A proline just past the end of a helix marks this site on YajD, a putative HNH nuclease from Bacillota. The helix displays a tyrosine and leucines, and the loops beyond it add a valine, an isoleucine and basic side chains. The binder is a helical miniprotein of 81 residues. All structures and effects on binding described here come from computation, and none has been measured.

Target sequence: MAVKKQCNHAGCKTLIDYRQKYCGKHKAEQTTVKREERKQSEGKYFQFYQSRTWRKASYLYRLNHPVCEDCLEEGLIRKADVVDHEIEIKDDWTKRLDESNFRSLCHAHHNSKTANERQRRKKSTPLS

Starting binder sequence: MLSKEIIKILFEALAENPDEFENILAKEVDDEEEREFIKSVLENNVKKFKELKESGELTEEQLQKLVEIFASKFEEYLKNR

Predicted structure:
């Protein structure tokens, strides 16, 4: 004896197994909505780095801070190649244009920071 | 356009003799906006380099590299104003 209920989608009259939330059609819609929401969120960060606002702010910052700040702390002199965020914008969106959150780096230090952040995030994802 | 020699003199004066810095900058650069930019760039770097100089970690070769970086940025600023 199979126990049935209506799909949870408003106005849907399809009968489904009582353990399910949605019929096949509306289950696919829910999966698509969640996928689109993730894409939009990730696209926000990509669009920010492509934005004229970011390009202008980072350019002006690098003009004023033309020496790699990490090299300088090590007693070395090297041209800065990029501007990076101390706190990543994924972690605090409100600091994306805050100059106190900017750091001019050479490619070497930027690449090391990027690699360290990827390793840190791997250690802290779902197994904790 | 500032020479590398003048940039070096300005940077060293900023650390040790602010009145001399201001006099040299005013003599070499007429435009107020340009003077403010040059001062900002040098100020952002002078404290750390003074520390390196006093500890003996700043070589003449490193100072020359720094001056070249500043000269390049000042040229870039003027080109893109």
């Amino acid at each position: 004896m199979a126990v049935k209920k209506q799909c949870n989608h408003a106005g849907c009259k399809t009968l489904i197994d009582y353990r399910q939330k949605y019929c096949g059609k509306h289950k696919a819609e829910q999966t698509t909505v969640k996928r689109e929401e993730r894409k939009q969120s990730e696209g926000k960060y990509f669009q920010f780095y492509q934005s004229r606002t970011w390009r202008k702010a980072s350019y002006l910052y690098r003009l004023n801070h033309p020496v790699c700040e990490d090299c300088l702390e090590e007693g070395l002199i090297r041209k800065a190649d990029v501007v990076d965020h101390e706190i990543e914008i994924k972690d605090d969106w409100t600091k994306r244009l805050d100059e106190s959150n900017f750091r001019s780096l050479c490619h070497a230090h930027h690449n090391s920071k990027t690699a360290n952040e990827r390793q840190r995030r791997k250690k802290s994802t779902p197994l904790s | 356009m500032l020479s590398k020699e003048i940039i070096k003199i300005l940077f060293e004066a900023l650390a040790e003799n602010p009145d001399e810095f201001e006099n040299i900058l005013a003599k070499e650069v007429d435009d107020e906006e340009e003077r403010e930019f040059i001062k900002s760039v040098l100020e952002n770097n002078v404290k750390k380099f003074k520390e390196l100089k006093e500890s003996g970690e700043l070589t003449e070769e490193q100072l020359q590299k720094l001056v070249e970086i500043f000269a390049s940025k000042f040229e870039e600023y003027l080109k893109n104003r």

The binder begins with its third and fourth helices laid across the target from Y59 to K79, straddling that proline, P66. Each variant makes replacements in the incumbent, the best binder so far, and is judged against it.

What would you expect N44Q to do to the strength of binding, if anything? It is predicted to weaken it. In the incumbent, N44 on the third helix lies against the target's H65 and hydrogen-bonds both to it and to the backbone of the target's N64. Glutamine carries the same amide one carbon farther out, which may spoil that geometry, but the variant has no reliable pose in which to check. N44 stays.

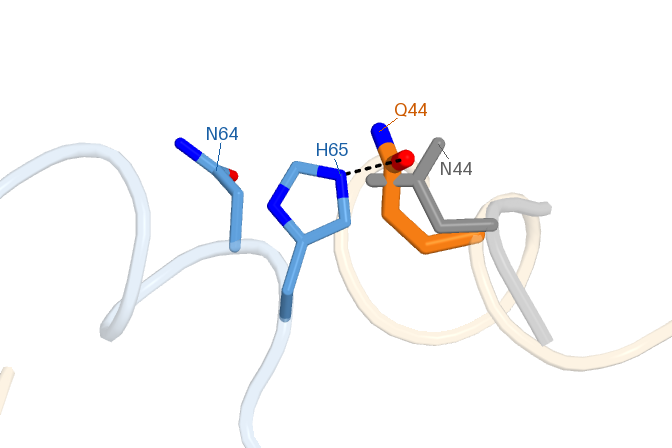
N44Q beside the target's N64 and H65, with the old side chain gray, the new one orange and target residues blue. Each close-up shows one of several predicted models, with close polar atoms joined by dashes; the text follows the consensus of the predictions, so the two can differ.

Can I order I69E without worrying about losing binding? No, predicted binding drops sharply. I69, on the fourth helix, nestles among the target's P66, V67, R78 and K79. The basic pair might seem to invite a glutamate, but proline, valine and the carbon stems of long side chains offer a greasy surface, where a charge is probably costly to bury. The variant cannot be placed with confidence, and isoleucine is retained.

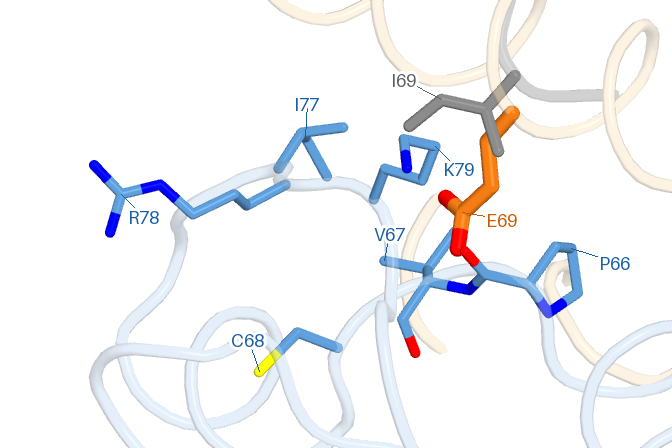
I69E laid onto the earlier design's pose, with the target's P66 to C68 and I77 to K79.

How would you characterise the effect of V41W on binding? It is unfavourable, as modelled binding suffers. The small V41 of the third helix rests against the target's N64 and P66. Tryptophan may simply be too bulky for that space, although the variant's pose is too uncertain to show a clash. The incumbent stands.

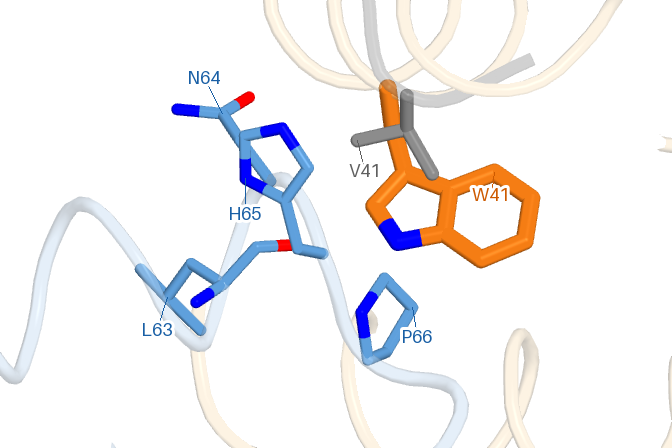
V41W with the target's L63, N64, H65 and P66.

What do you expect from F37E? Probably nothing, as predicted binding is about the same. F37, on the third helix, leans on the target's L63, whereas the glutamate finds no lasting partner. The binder shifts: its V41 moves from the target's P66 to L63, and its N44 trades a bond to the backbone of the target's N64 for one to the side chain, while S40 lets go of that residue. These rearrangements may offset the lost ring, but the replacement is not adopted.

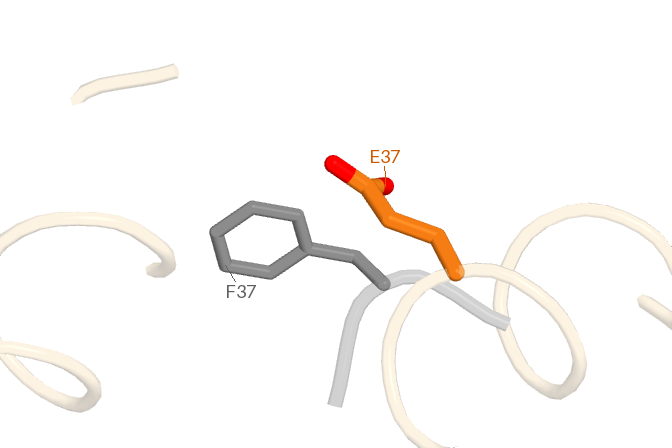
F37E, with the old binder laid onto the new pose and no target residue near enough to draw.

Is it safe to order F37T together with L52Q? No, binding is expected to fall steeply. Both put polar side chains at nonpolar contacts of the third helix, where F37 meets the target's L63 and L52 meets its G75. No trustworthy pose emerges, and the loss cannot be assigned to either replacement alone. Both are discarded.

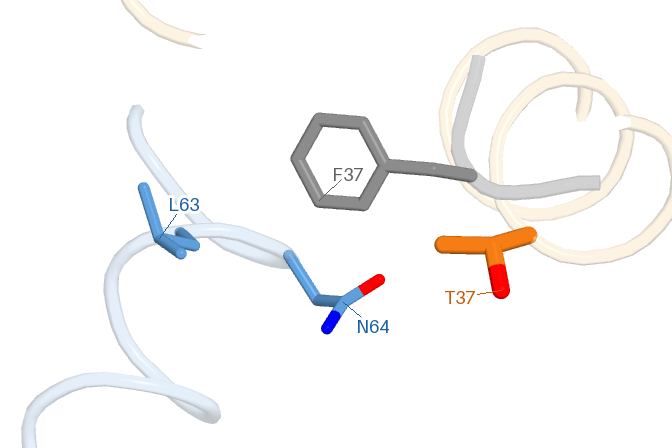
F37T laid onto the earlier design's pose, near the target's L63 and N64.

How does F37L affect binding? Favourably, with predicted binding improving. The leucine gives up the ring's contact with the target's L63 and only grazes L60, so the gain more likely comes from how the helix settles. The binder's N45 now hydrogen-bonds to the backbone of the target's L63, V41 moves from P66 onto L63, and N44 leans on N64 instead of H65, while S40 loses its bond to N64. This variant becomes the incumbent.

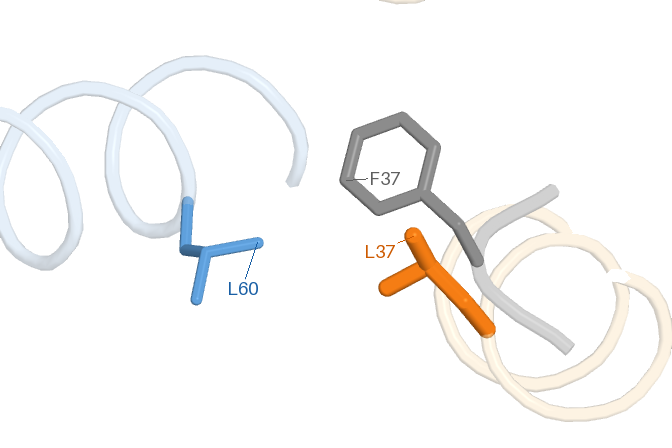
F37L by the target's L60, with the old binder laid onto the new pose.

What should L37F with E57K do to the strength of binding? The pair is predicted to strengthen it. The restored phenylalanine sits properly against the target's L60, which leucine only skimmed. Position 57, in the loop between the binder's third and fourth helices, makes no persistent target contact as either glutamate or lysine. This step cannot be divided between the replacements. However, the variant differs from the starting binder only by E57K, so the lysine appears to help in a way the contacts do not explain. Both are carried forward.

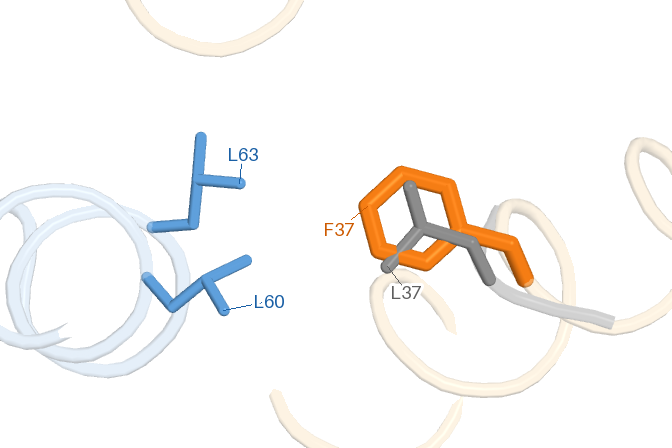
L37F with the target's L60 and L63.

Can I order I69L and count on keeping binding? No, computed binding falls a long way. Leucine still reaches the target's R78 and K79 and picks up I77, but it loses P66 and V67. The two side chains are isomers, and isoleucine branches closer to the backbone. Taken with I69E, this suggests that the spot needs a particular shape as well as nonpolar character. I69 stays.

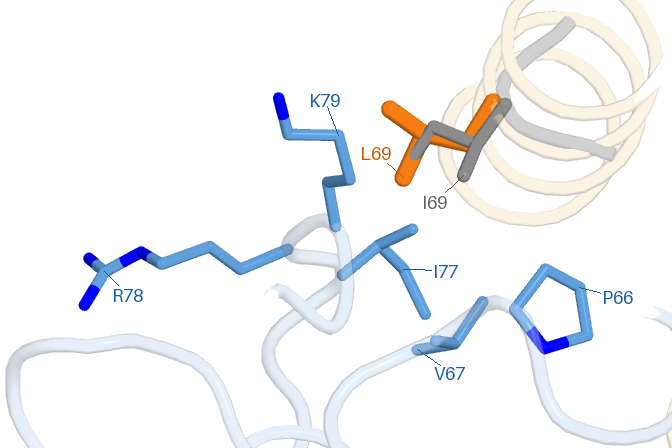
I69L among the target's P66, V67, I77, R78 and K79.

How would you describe the effect of F37V? It is unfavourable, and predicted binding suffers. The incumbent's ring now lies on the target's L60, and valine keeps no regular contact with the target at all. It is probably too short to span the gap in this pose. Phenylalanine remains.

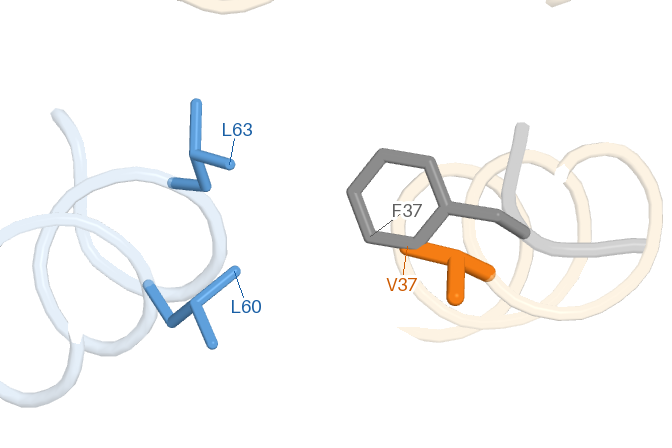
F37V near the target's L60 and L63.

What, if anything, would you expect Y77R to do? It is predicted to weaken binding greatly. The binder's Y77, late in the fourth helix, covers the target's Y59 and L63, and arginine holds neither. Elsewhere, the binder's N45 and K48 lose their hydrogen bonds to the target backbone, and F37 slides from the target's L60 to L63. New contacts from the binder's K48 to L72 and from F49 to V67 do not compensate. A flat ring seems to suit this patch much better than a flexible, charged chain, and tyrosine is kept.

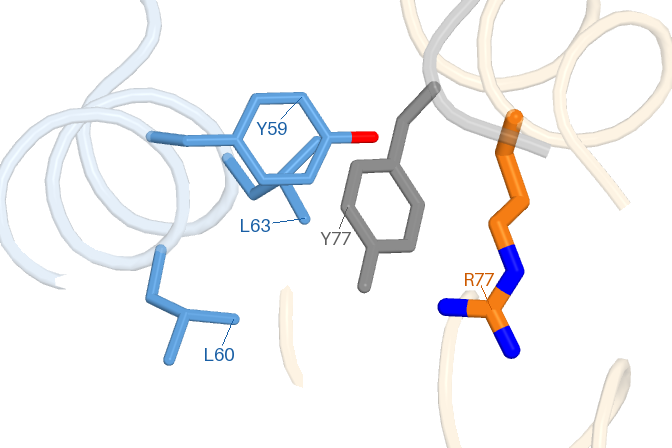
Y77R with the target's Y59, L60 and L63.

Could I order F37I without giving up any binding? No, binding likely drops in the model. Like valine, isoleucine loses the ring's contact with the target's L60 and finds no substitute. Being hydrophobic is evidently not enough here, and the shorter reach or early branching of these side chains may be the handicap. The incumbent is unchanged.

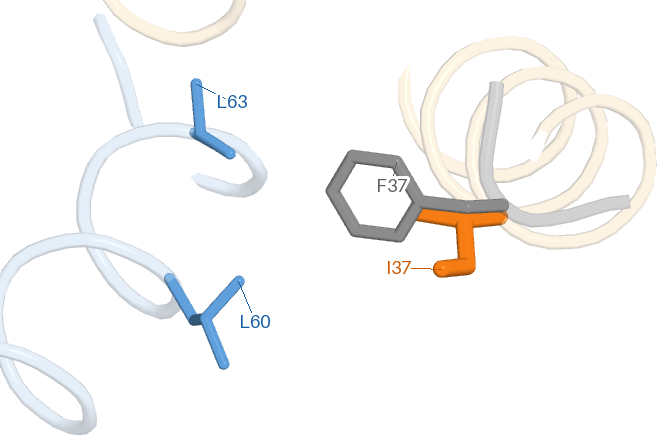
F37I near the target's L60 and L63.

How would you characterise V41T? It is neutral, with predicted binding essentially unaltered. In the present pose V41 only brushes the target's L63 and N64, and the similarly sized threonine does the same. The binder's K73 gains a contact with the target's Y59, to no evident benefit. Recalling V41W, size seems to matter more than polarity at this position. Valine stays.

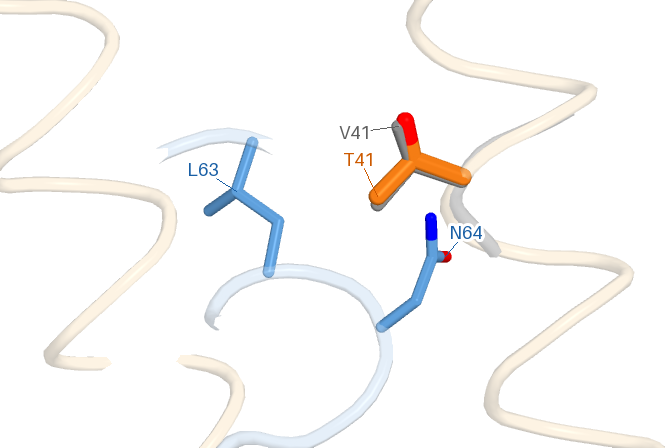
V41T beside the target's L63 and N64.

What would you expect of K48R combined with E76S? Probably no change, going by the prediction. K48, on the third helix, lies against the target's H65 and hydrogen-bonds to it and to the backbone of N64. Arginine gives this up for a glancing contact with the target's L72. On the fourth helix, serine skims the target's Y59 just as E76 does, and K73 again gains contact with that ring. The lysine's bonds look dispensable, though opposing effects could be cancelling. Neither replacement is kept.

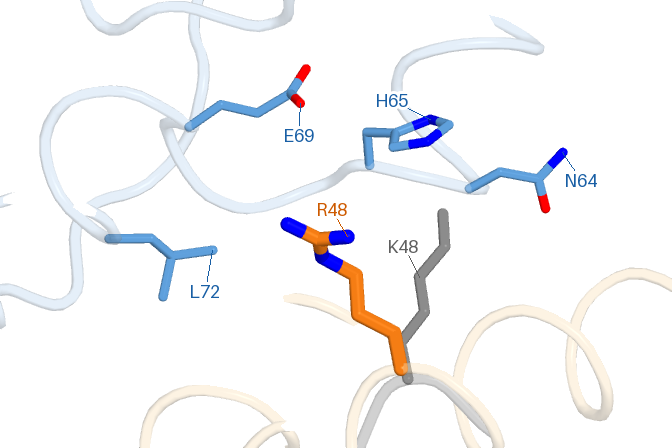
K48R with the target's N64, H65, E69 and L72.

Can I order L58F without worrying about binding? Yes, predicted binding improves. From the loop between the third and fourth helices, L58 reaches only the target's I77, while phenylalanine spreads over L72, G75 and I77. Glycine has no side chain, so it plausibly leaves room for a ring to lie between its nonpolar neighbours. The binder's K73 also meets the target's Y59, and K48 loses its hydrogen bonds to N64 and H65, again suggesting that they are dispensable. This variant is the new incumbent.

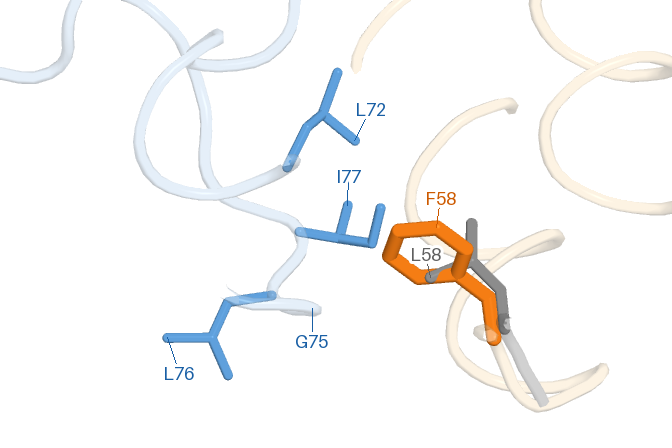
L58F with the target's L72, G75, L76 and I77.

How does E76F bear on binding? It is neutral, leaving computed binding much as it was. E76 has only a marginal contact with the target's Y59. A phenylalanine could in principle stack on that tyrosine, but this one settles on no part of the target, and the binder's K73 loses its own contact with Y59. The position appears peripheral, and glutamate stays.

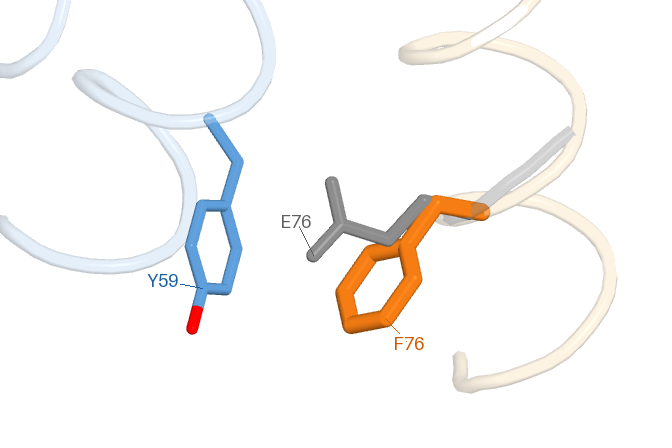
E76F near the target's Y59.

What do you expect L66V to do to binding strength? Probably nothing, according to the model. The binder's L66, on the fourth helix, sits against the target's V67 and I77, and the smaller valine still reaches both. This contact seems more forgiving of shape than that of the nearby I69. With nothing gained, leucine is retained.

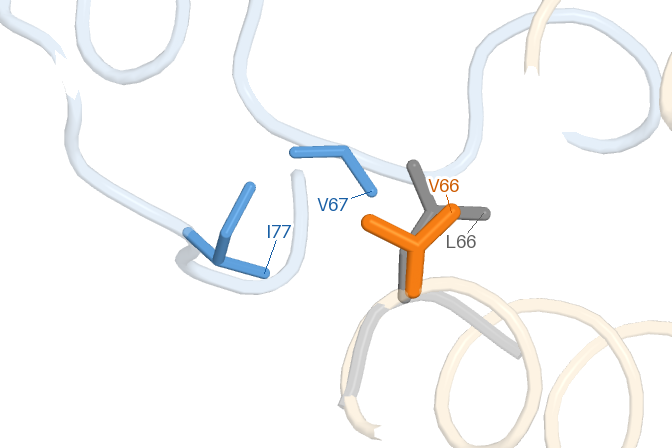
L66V against the target's V67 and I77.

Can I order L66M without risking binding? Yes, binding is predicted to hold steady. Methionine keeps leucine's contact with the target's V67 but loses I77. The binder's F58, Q62 and K65 also lie against I77 in the incumbent, which may be why the loss goes unnoticed. The replacement is not adopted.

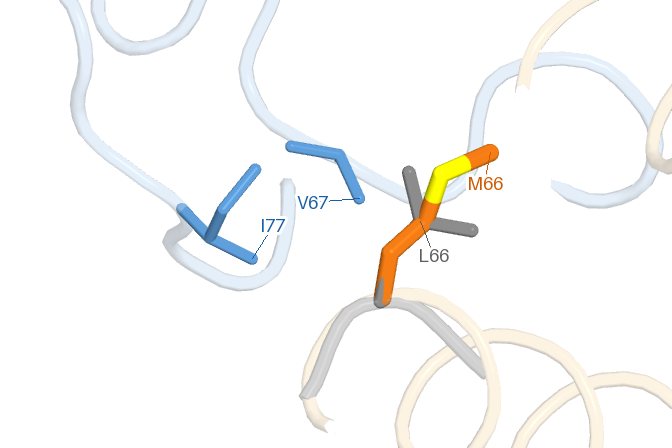
L66M with the target's V67 and I77.

The best design overall is the starting binder with E57K and L58F. It is predicted to bind far better than the start, with a confidently modelled interface.

Final binder sequence: MLSKEIIKILFEALAENPDEFENILAKEVDDEEEREFIKSVLENNVKKFKELKESGKFTEEQLQKLVEIFASKFEEYLKNR

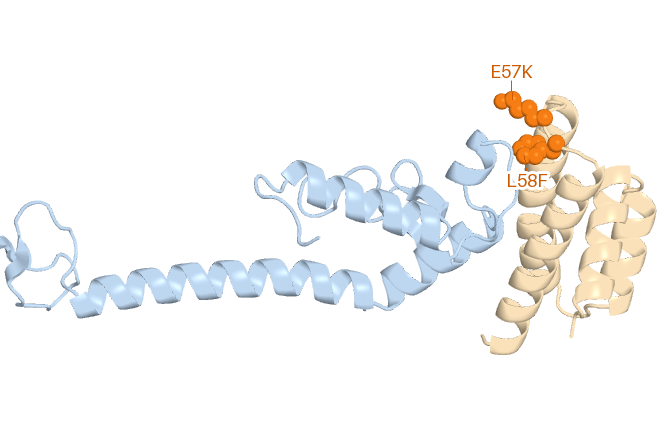
The whole final complex, with the target pale blue, the binder pale orange and the side chains that differ from the start as orange spheres.

For this target, the predictions favor a binder that covers its nonpolar patches with well-fitted side chains. In the middle, they favor isoleucine at binder position 69, against the target's P66, V67, R78 and K79. At one end they favor aromatic rings, with Y77 over the target's Y59 and L63 and F37 on its L60. At the other they favor F58 across the target's L72, G75 and I77. Lysine at binder position 57 accompanies the gains without a visible contact.

Polar groups complete the modelled interface. The binder's N44 bonds to the target's N64, and N45, Q62 and K65 bond to the backbone of the target's L63, G75 and I77 respectively, although only N44 is tested by replacement. Binder position 41 appears to need a small side chain, position 66 accepts valine or methionine as well as leucine, and positions 48 and 76 seem tolerant.

The predictions argue against glutamate or even leucine at binder position 69, arginine at 77, tryptophan at 41, glutamine at 44, valine or isoleucine at 37, and the pairing of F37T with L52Q.